Interviewer: What is the target?

Designer: It is a bacterial toxin, or possibly one domain of it, and the binder is a nanobody. The site is mostly helical, with some loop residues, and mixes hydrophobic and charged side chains.

Interviewer: The target sequence is: MQTSPAIPRREDNPCPSPIAAWQQLMTYLLEKHYGLMLNDTPFCEENVIQEHIDAGITLVNAVNFLVEKYELVRIDRDGFNWQEQSPFLTAVDVLRARRATGLLKA

The starting nanobody is: EVQLVESGGRLVRTGGSLRLSCAASGSTDKPSYAGWFRQAPGKEREVVALIFFRIDAPWHADFVKGRFTISRDNAKNTVYLQMNSLKPEDTAVYYCAADLKGRPRIYWGQGTQVTVSS

Predicted starting complex, target first:
């Protein structure tokens, strides 16, 4: 009883799809920096993610669209100067997220 | 309904300058952000520059930093892209886009052709 007849061999796919990579990275970034879940945003829907990818919008820009539109505030800034600090994600934040989630090649 | 209209695209020589304009018509809803994207033949569309209206902050892709500058005119509800030190690889159709407050989708213009010759 080695395998079911309908599955002769599973395929190893080490590269996640672009949508899956966006889901993992956006989940990490939203929770870490803004205290939000992906389900709190339009990006819970895969078609919204795909539309942004097709438009050539980067992941960092997509999150920053939310930050601008909904006036999000970083939760990981020092409290003394929070009003003077940019609320936006940076490319460094995304690089750190890729390292933390294991998506460096994606 | 809402239409974004780009203008200013034309043929220029390498090293030249060009200013693109994007004006909204059909609505006066205020934007959350606006920006410029480009697509060369056979390539995927890519973001060039953005401006975020609440904090009035520009953002520029690394491949255009120091050469292109996004700006806006609050009175005219118009967004500009000043393009300096143009290179042949900047040849593309340039699209403006905007996300308007109270609207669910990003609006896109029809594009304006920029061609940079040697």

How are the variants judged?

Designer: Structures and outcomes alike are computed by a prediction model, with nothing measured in a lab. Each variant is built on the incumbent, the best design so far, and compared with it. Numbering is sequential along each chain and follows no antibody scheme.

Interviewer: Start with the binder's Phe52 to His, in CDR2.

Designer: Phe52 lies against the target's Asn64, Phe65, Glu68 and Phe88. With histidine, predicted binding is far weaker. The model cannot place this variant reliably, but a smaller, more polar ring is probably a poor partner for the two target phenylalanines.

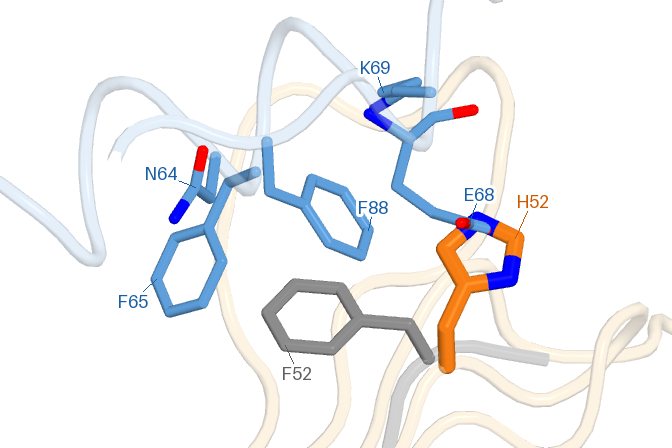
Phe52 to His, with the old side chain in gray, the new one in orange, and target Asn64, Phe65, Glu68, Lys69 and Phe88 in blue. Dashes in these pictures mark polar contacts in a single prediction; some don't hold up in repeat predictions, and the text doesn't count them.

Interviewer: What about Leu50 to His, also in CDR2?

Designer: Leu50 touches the target's Asn61 and Phe65. The mutation is computed to be unfavorable. There is no dependable structure to inspect, so I can only infer that a polar group is costly where leucine covers the target's aromatic ring.

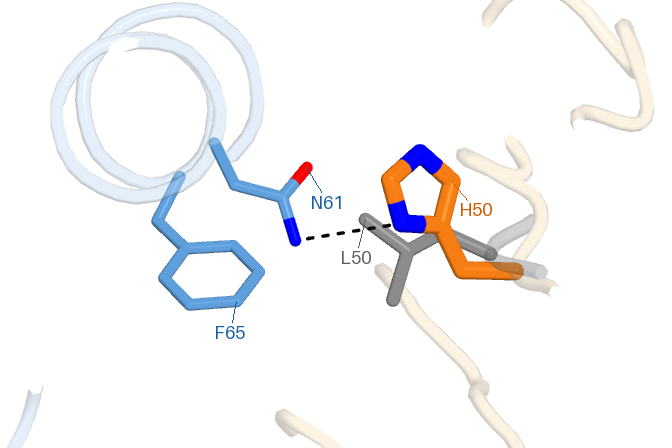
Leu50 to His, beside target Asn61 and Phe65.

Interviewer: And Phe52 to Leu?

Designer: This replaces the same ring that meets the target's Phe65 and Phe88. The variant is far inferior by the score, and its placement is uncertain. Since leucine and histidine both fall short, the position seems to need a side chain that is large, flat and nonpolar all at once.

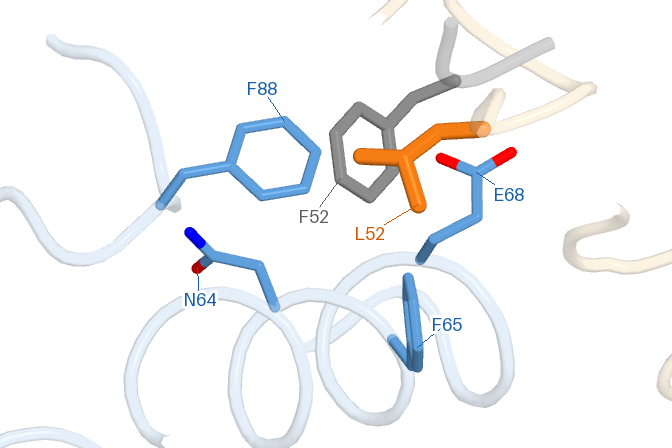
Phe52 to Leu, among target Asn64, Phe65, Glu68 and Phe88.

Interviewer: What does Arg54 to Glu do?

Designer: Arg54, in CDR2, hydrogen bonds to the target backbone at Val67 and Glu68 and rests against Glu71, while its own backbone bonds to Glu68. The mutation is predicted to be severely damaging. No reliable complex emerges, but glutamate cannot donate arginine's side-chain hydrogen bonds, and the nearby target acids probably repel it.

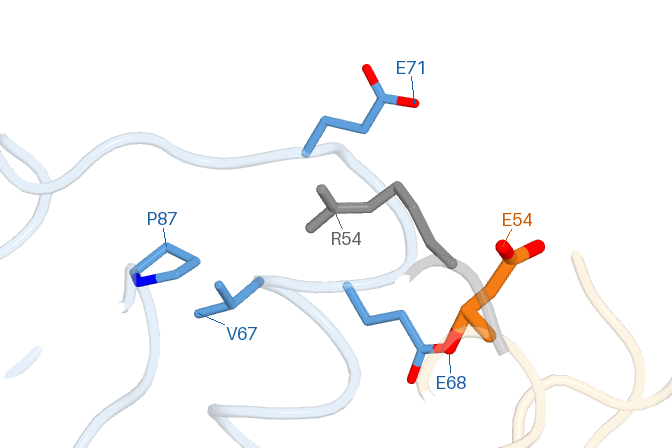
Arg54 to Glu, near target Val67, Glu68, Glu71 and Pro87.

Interviewer: In CDR3, how does Arg103 to Trp fare?

Designer: Arg103 makes only a hydrogen bond from its backbone to the target's Lys69. The variant is predicted to bind far more tightly and becomes the incumbent. Trp103 nestles among the target's Pro42, Phe43, Phe65, Leu66, Lys69 and Tyr70, and hydrogen bonds to His52.

Elsewhere, binder Pro104 now reaches target Pro42 and Val48, and binder Phe37 reaches target Ala55, while binder Asp99 loses its packing and salt bridge with target Lys69. Filling a largely hydrophobic pocket with an indole ring, which also carries a hydrogen bond donor, apparently outweighs that loss.

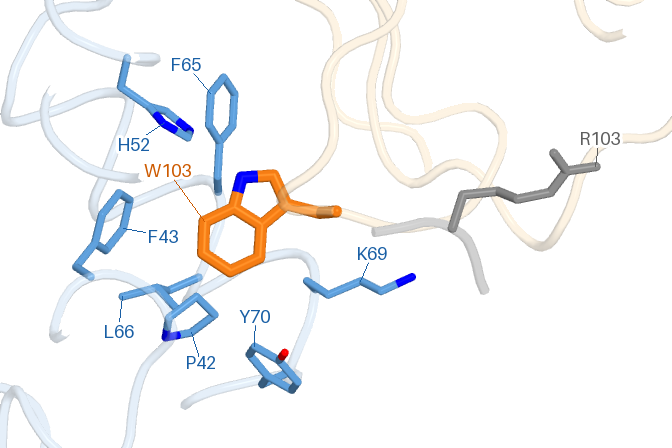
Arg103 to Trp, with target Pro42, Phe43, His52, Phe65, Leu66, Lys69 and Tyr70.

Interviewer: From there, what about Trp103 to Glu?

Designer: That removes the indole from the pocket, along with its bond to target His52. Predicted binding is much weaker. Glu103 has just a backbone hydrogen bond to target Lys69, and binder Pro104 loses its new contacts. The salt bridge from binder Asp99 returns, but it seems a poor substitute for a filled pocket.

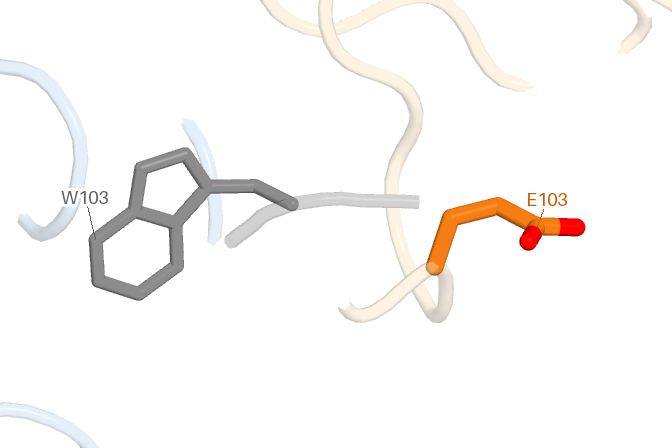
Trp103 to Glu, with no target residue close enough to be drawn.

Interviewer: And Trp103 to Gln, which has no charge?

Designer: The same pocket contacts are at stake, and the change is computed to be strongly unfavorable. The model settles on no trustworthy arrangement. Glutamine can donate a hydrogen bond, so what it lacks is probably tryptophan's broad nonpolar face.

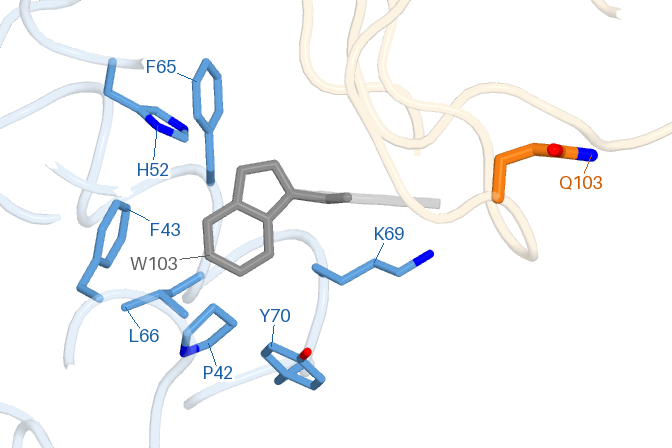
Trp103 to Gln, overlaid among target Pro42, Phe43, His52, Phe65, Leu66, Lys69 and Tyr70.

Interviewer: Back in CDR2, what happens with Phe53 to His?

Designer: In the incumbent, Phe53 uses its backbone to hydrogen bond to the target's Glu68. The variant is predicted to bind far more weakly. His53 keeps that bond, so the contacts do not explain the drop. The phenyl ring may support the loop's shape, though that is conjecture.

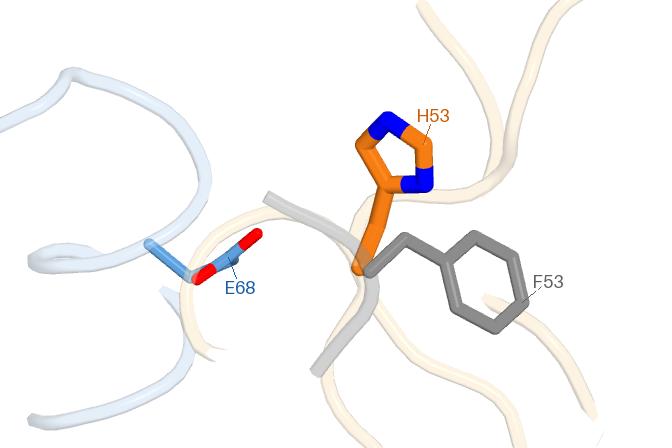
Phe53 to His, next to target Glu68.

Interviewer: How about Arg54 to Lys?

Designer: Arg54 still bonds to the target backbone at Val67 and Glu68 and touches Glu71. Lysine is inferior by the score. It keeps its own backbone bond to target Glu68, lies against Glu68 and Glu71, forms a salt bridge with Glu71 and bonds to the backbone of Lys69.

However, arginine's bonds to the target backbone are gone, and binder Trp103 loses contact with target Lys69 and Tyr70. Positive charge alone seems unable to replace the geometry of arginine's forked guanidinium group.

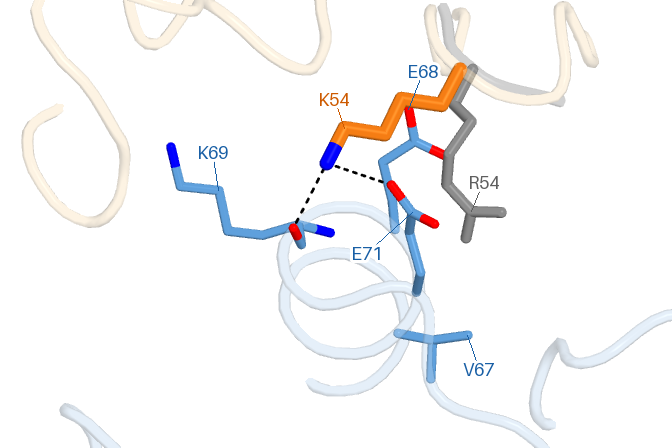
Arg54 to Lys, with target Val67, Glu68, Lys69 and Glu71.

Interviewer: What does Arg54 to Glu do now that Trp103 is present?

Designer: It replaces the same arginine beside the target's Val67, Glu68 and Glu71. Predicted binding is again far weaker, with no credible placement. Even the pocket tryptophan apparently cannot offset lost hydrogen bonds and an acid set among acids.

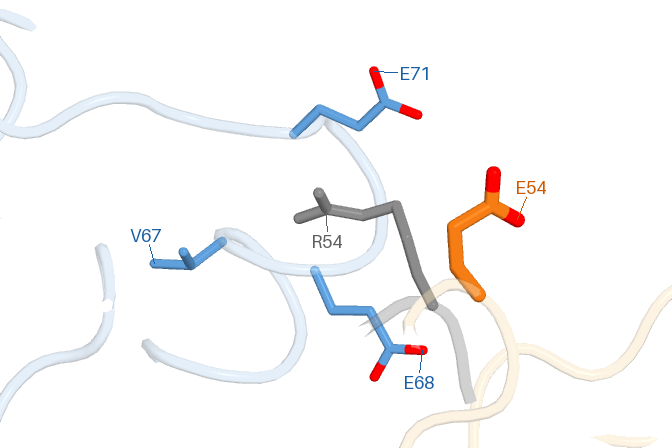
Arg54 to Glu, beside target Val67, Glu68 and Glu71.

Interviewer: In CDR1, what about Ser32 to Tyr?

Designer: Ser32 sits against the target's Lys69. The mutation is predicted to be damaging. Tyr32 keeps that contact, and Lys69 gains a salt bridge with binder Asp99 and a hydrogen bond with the backbone of binder Gly102. But binder Trp103 loses its hold on target Phe43, Phe65 and Lys69, which suggests that the rigid ring indirectly disturbs the pocket.

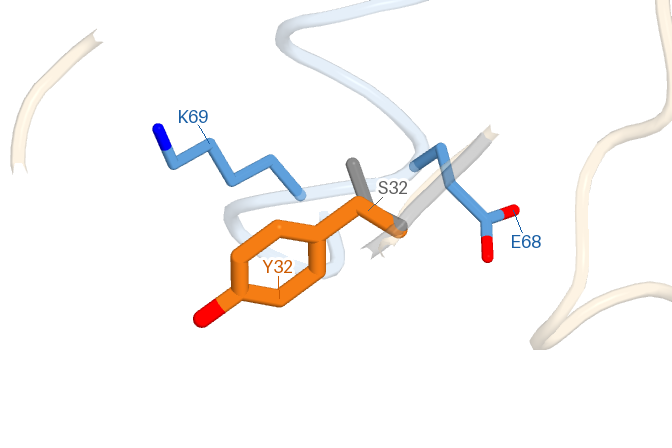
Ser32 to Tyr, near target Glu68 and Lys69.

Interviewer: And Phe53 to Asp?

Designer: Phe53's contact is its backbone bond to target Glu68. Aspartate is computed to be highly unfavorable. The bond survives, but a negative charge now sits close to Glu68. Although binder Arg54 gains packing against Glu68, binder Phe37 leaves target Ala55 and binder Trp103 leaves target Phe65. Repulsion probably contributes, yet histidine also does badly here, so losing phenylalanine may be costly in itself.

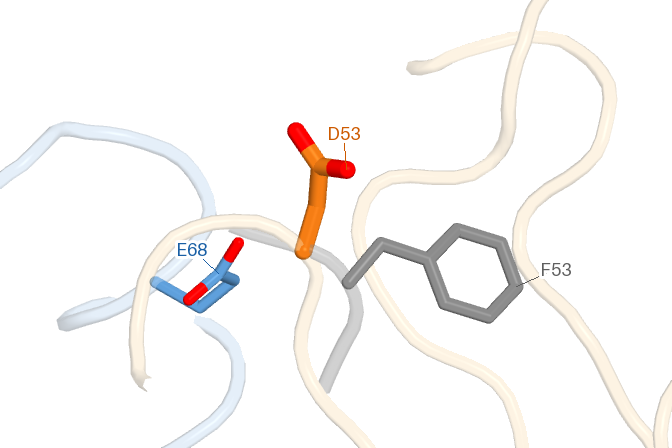
Phe53 to Asp, beside target Glu68.

Interviewer: What comes of Tyr33 to Trp, in CDR1?

Designer: Tyr33 leans on the target's Phe65. The mutation is predicted to be advantageous, and this variant, carrying both Trp33 and Trp103, becomes the incumbent. Trp33 touches the same Phe65, while binder Trp103 loses contact with target Lys69, so the contacts offer no clear explanation. Perhaps a more hydrophobic side chain, without tyrosine's hydroxyl, suits this spot.

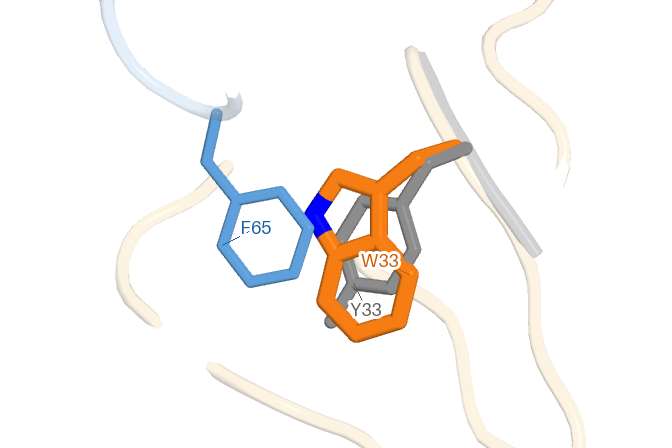
Tyr33 to Trp, against target Phe65.

Interviewer: Then Trp33 to Arg?

Designer: This swaps out the ring resting on target Phe65. The variant is far inferior by the score and cannot be positioned with confidence. Partly burying a charge against that hydrophobic surface is the likely problem.

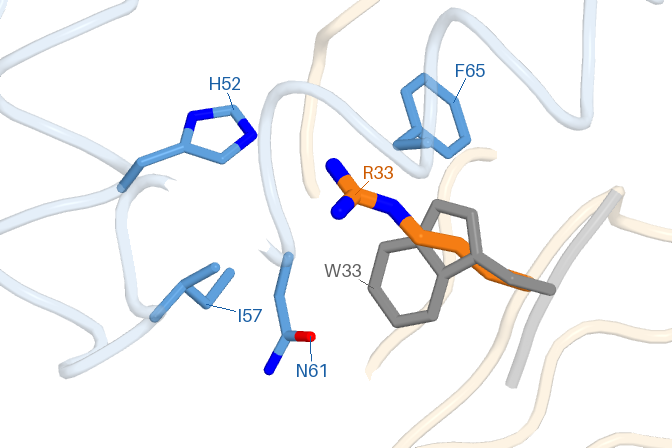
Trp33 to Arg, with target His52, Ile57, Asn61 and Phe65.

Interviewer: What about Trp103 to Met?

Designer: In this incumbent, Trp103 contacts the target's Pro42, Phe43, His52, Phe65, Leu66 and Tyr70, and still hydrogen bonds to His52. With methionine, predicted binding is weaker. Met103 merely grazes target Lys69. A flexible hydrophobic chain apparently cannot stand in for the indole's shape and hydrogen bond.

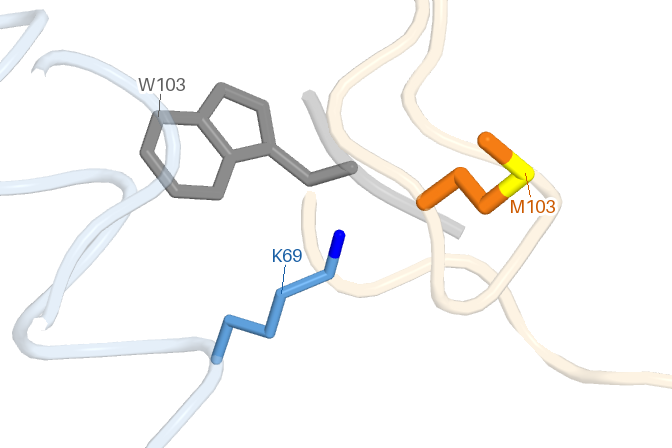
Trp103 to Met, near target Lys69.

Interviewer: How does Ser32 to Arg compare?

Designer: Ser32 now only brushes the target's Glu68 and Lys69. Predicted binding is essentially unchanged, so the incumbent stays. Arg32 lies against both, bonds to the backbone of Glu68 and forms a salt bridge with target Glu71. Binder Arg54 gains a salt bridge with Glu68, and binder Trp103 gains packing and a backbone bond with Lys69 but loses target Tyr70. The added polar contacts may only repay the cost of shedding water and immobilizing a long side chain.

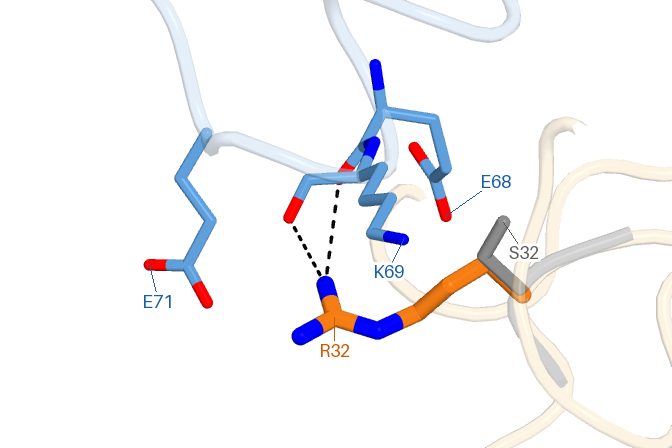
Ser32 to Arg, with target Glu68, Lys69 and Glu71.

Interviewer: And Trp33 to Val?

Designer: Trp33's partner is the target's Phe65. Valine is predicted to be tolerated, about level with the incumbent, and is not carried forward. It still reaches Phe65. Binder Trp103 regains target Lys69, while binder Arg54 loses its bond to the backbone of target Val67. Taken with tyrosine and arginine, this suggests that nonpolar character matters more here than size or aromaticity.

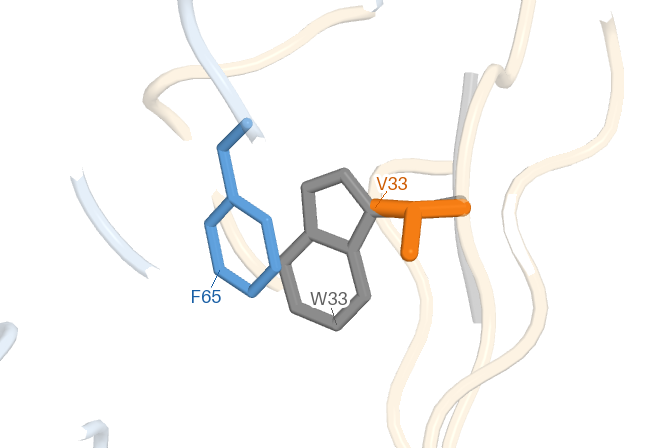
Trp33 to Val, beside target Phe65.

Interviewer: What does Ile55 to Arg do, in CDR2?

Designer: Ile55 rests on Pro87 and Phe88 in a target loop. The variant is about equal by the score, and isoleucine stays. Arg55 touches the same pair, plausibly through the hydrocarbon part of its chain. Binder Arg54 trades its bonds to the target backbone at Val67 and Glu68 for a salt bridge with Glu71, changes that may roughly cancel in this setting.

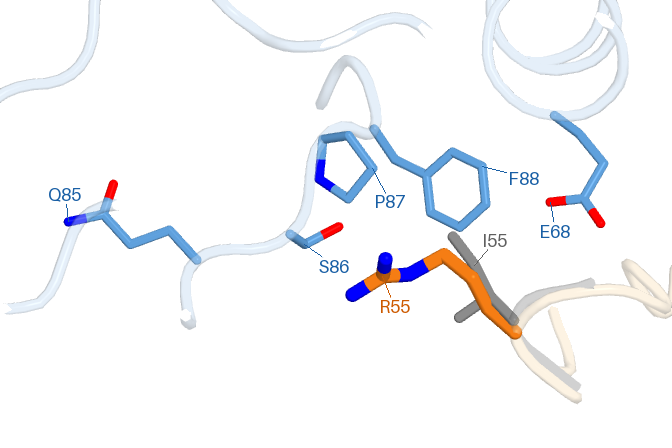
Ile55 to Arg, with target Glu68, Gln85, Ser86, Pro87 and Phe88.

Interviewer: Which design is best overall?

Designer: The one carrying Arg103 to Trp and Tyr33 to Trp. It is predicted to bind far more tightly than the start, with a confidently modelled interface. Its sequence is: EVQLVESGGRLVRTGGSLRLSCAASGSTDKPSWAGWFRQAPGKEREVVALIFFRIDAPWHADFVKGRFTISRDNAKNTVYLQMNSLKPEDTAVYYCAADLKGWPRIYWGQGTQVTVSS

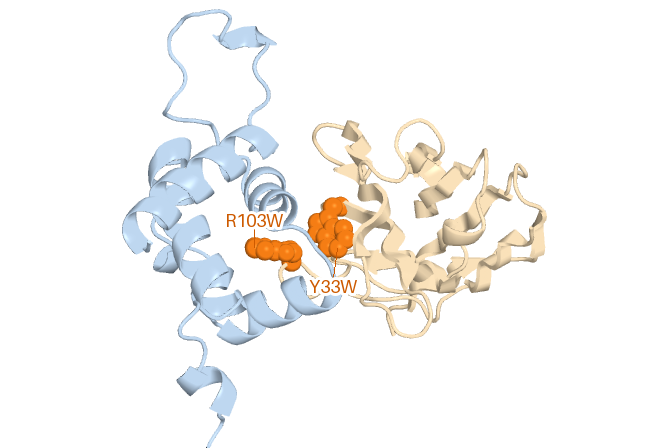
The whole final complex, with the target in pale blue, the binder in pale orange, and the binder's Trp33 and Trp103 side chains as orange spheres.

Interviewer: So what does this target want from a binder?

Designer: The predictions favor hydrophobic cover around the target's Phe65 and a filled pocket beside it. On the binder, that means tryptophan at 103, reaching target His52, with phenylalanine at 52, leucine at 50 and a nonpolar residue such as tryptophan or valine at 33. Near the target's Glu68 and Glu71, they favor arginine at binder position 54 and, for less clear reasons, phenylalanine at 53.

The binder's framework residues Phe37, Arg45, Val47 and Trp108 meet the target from Ala55 to Ile57, though no variant tests them. Binder positions 32 and 55 accept arginine without a predicted gain. The predictions argue against acids at 53 or 54, histidine at 50, 52 or 53, arginine at 33, tyrosine at 32, and giving up the rings at 52 or 103, even for a hydrophobic chain.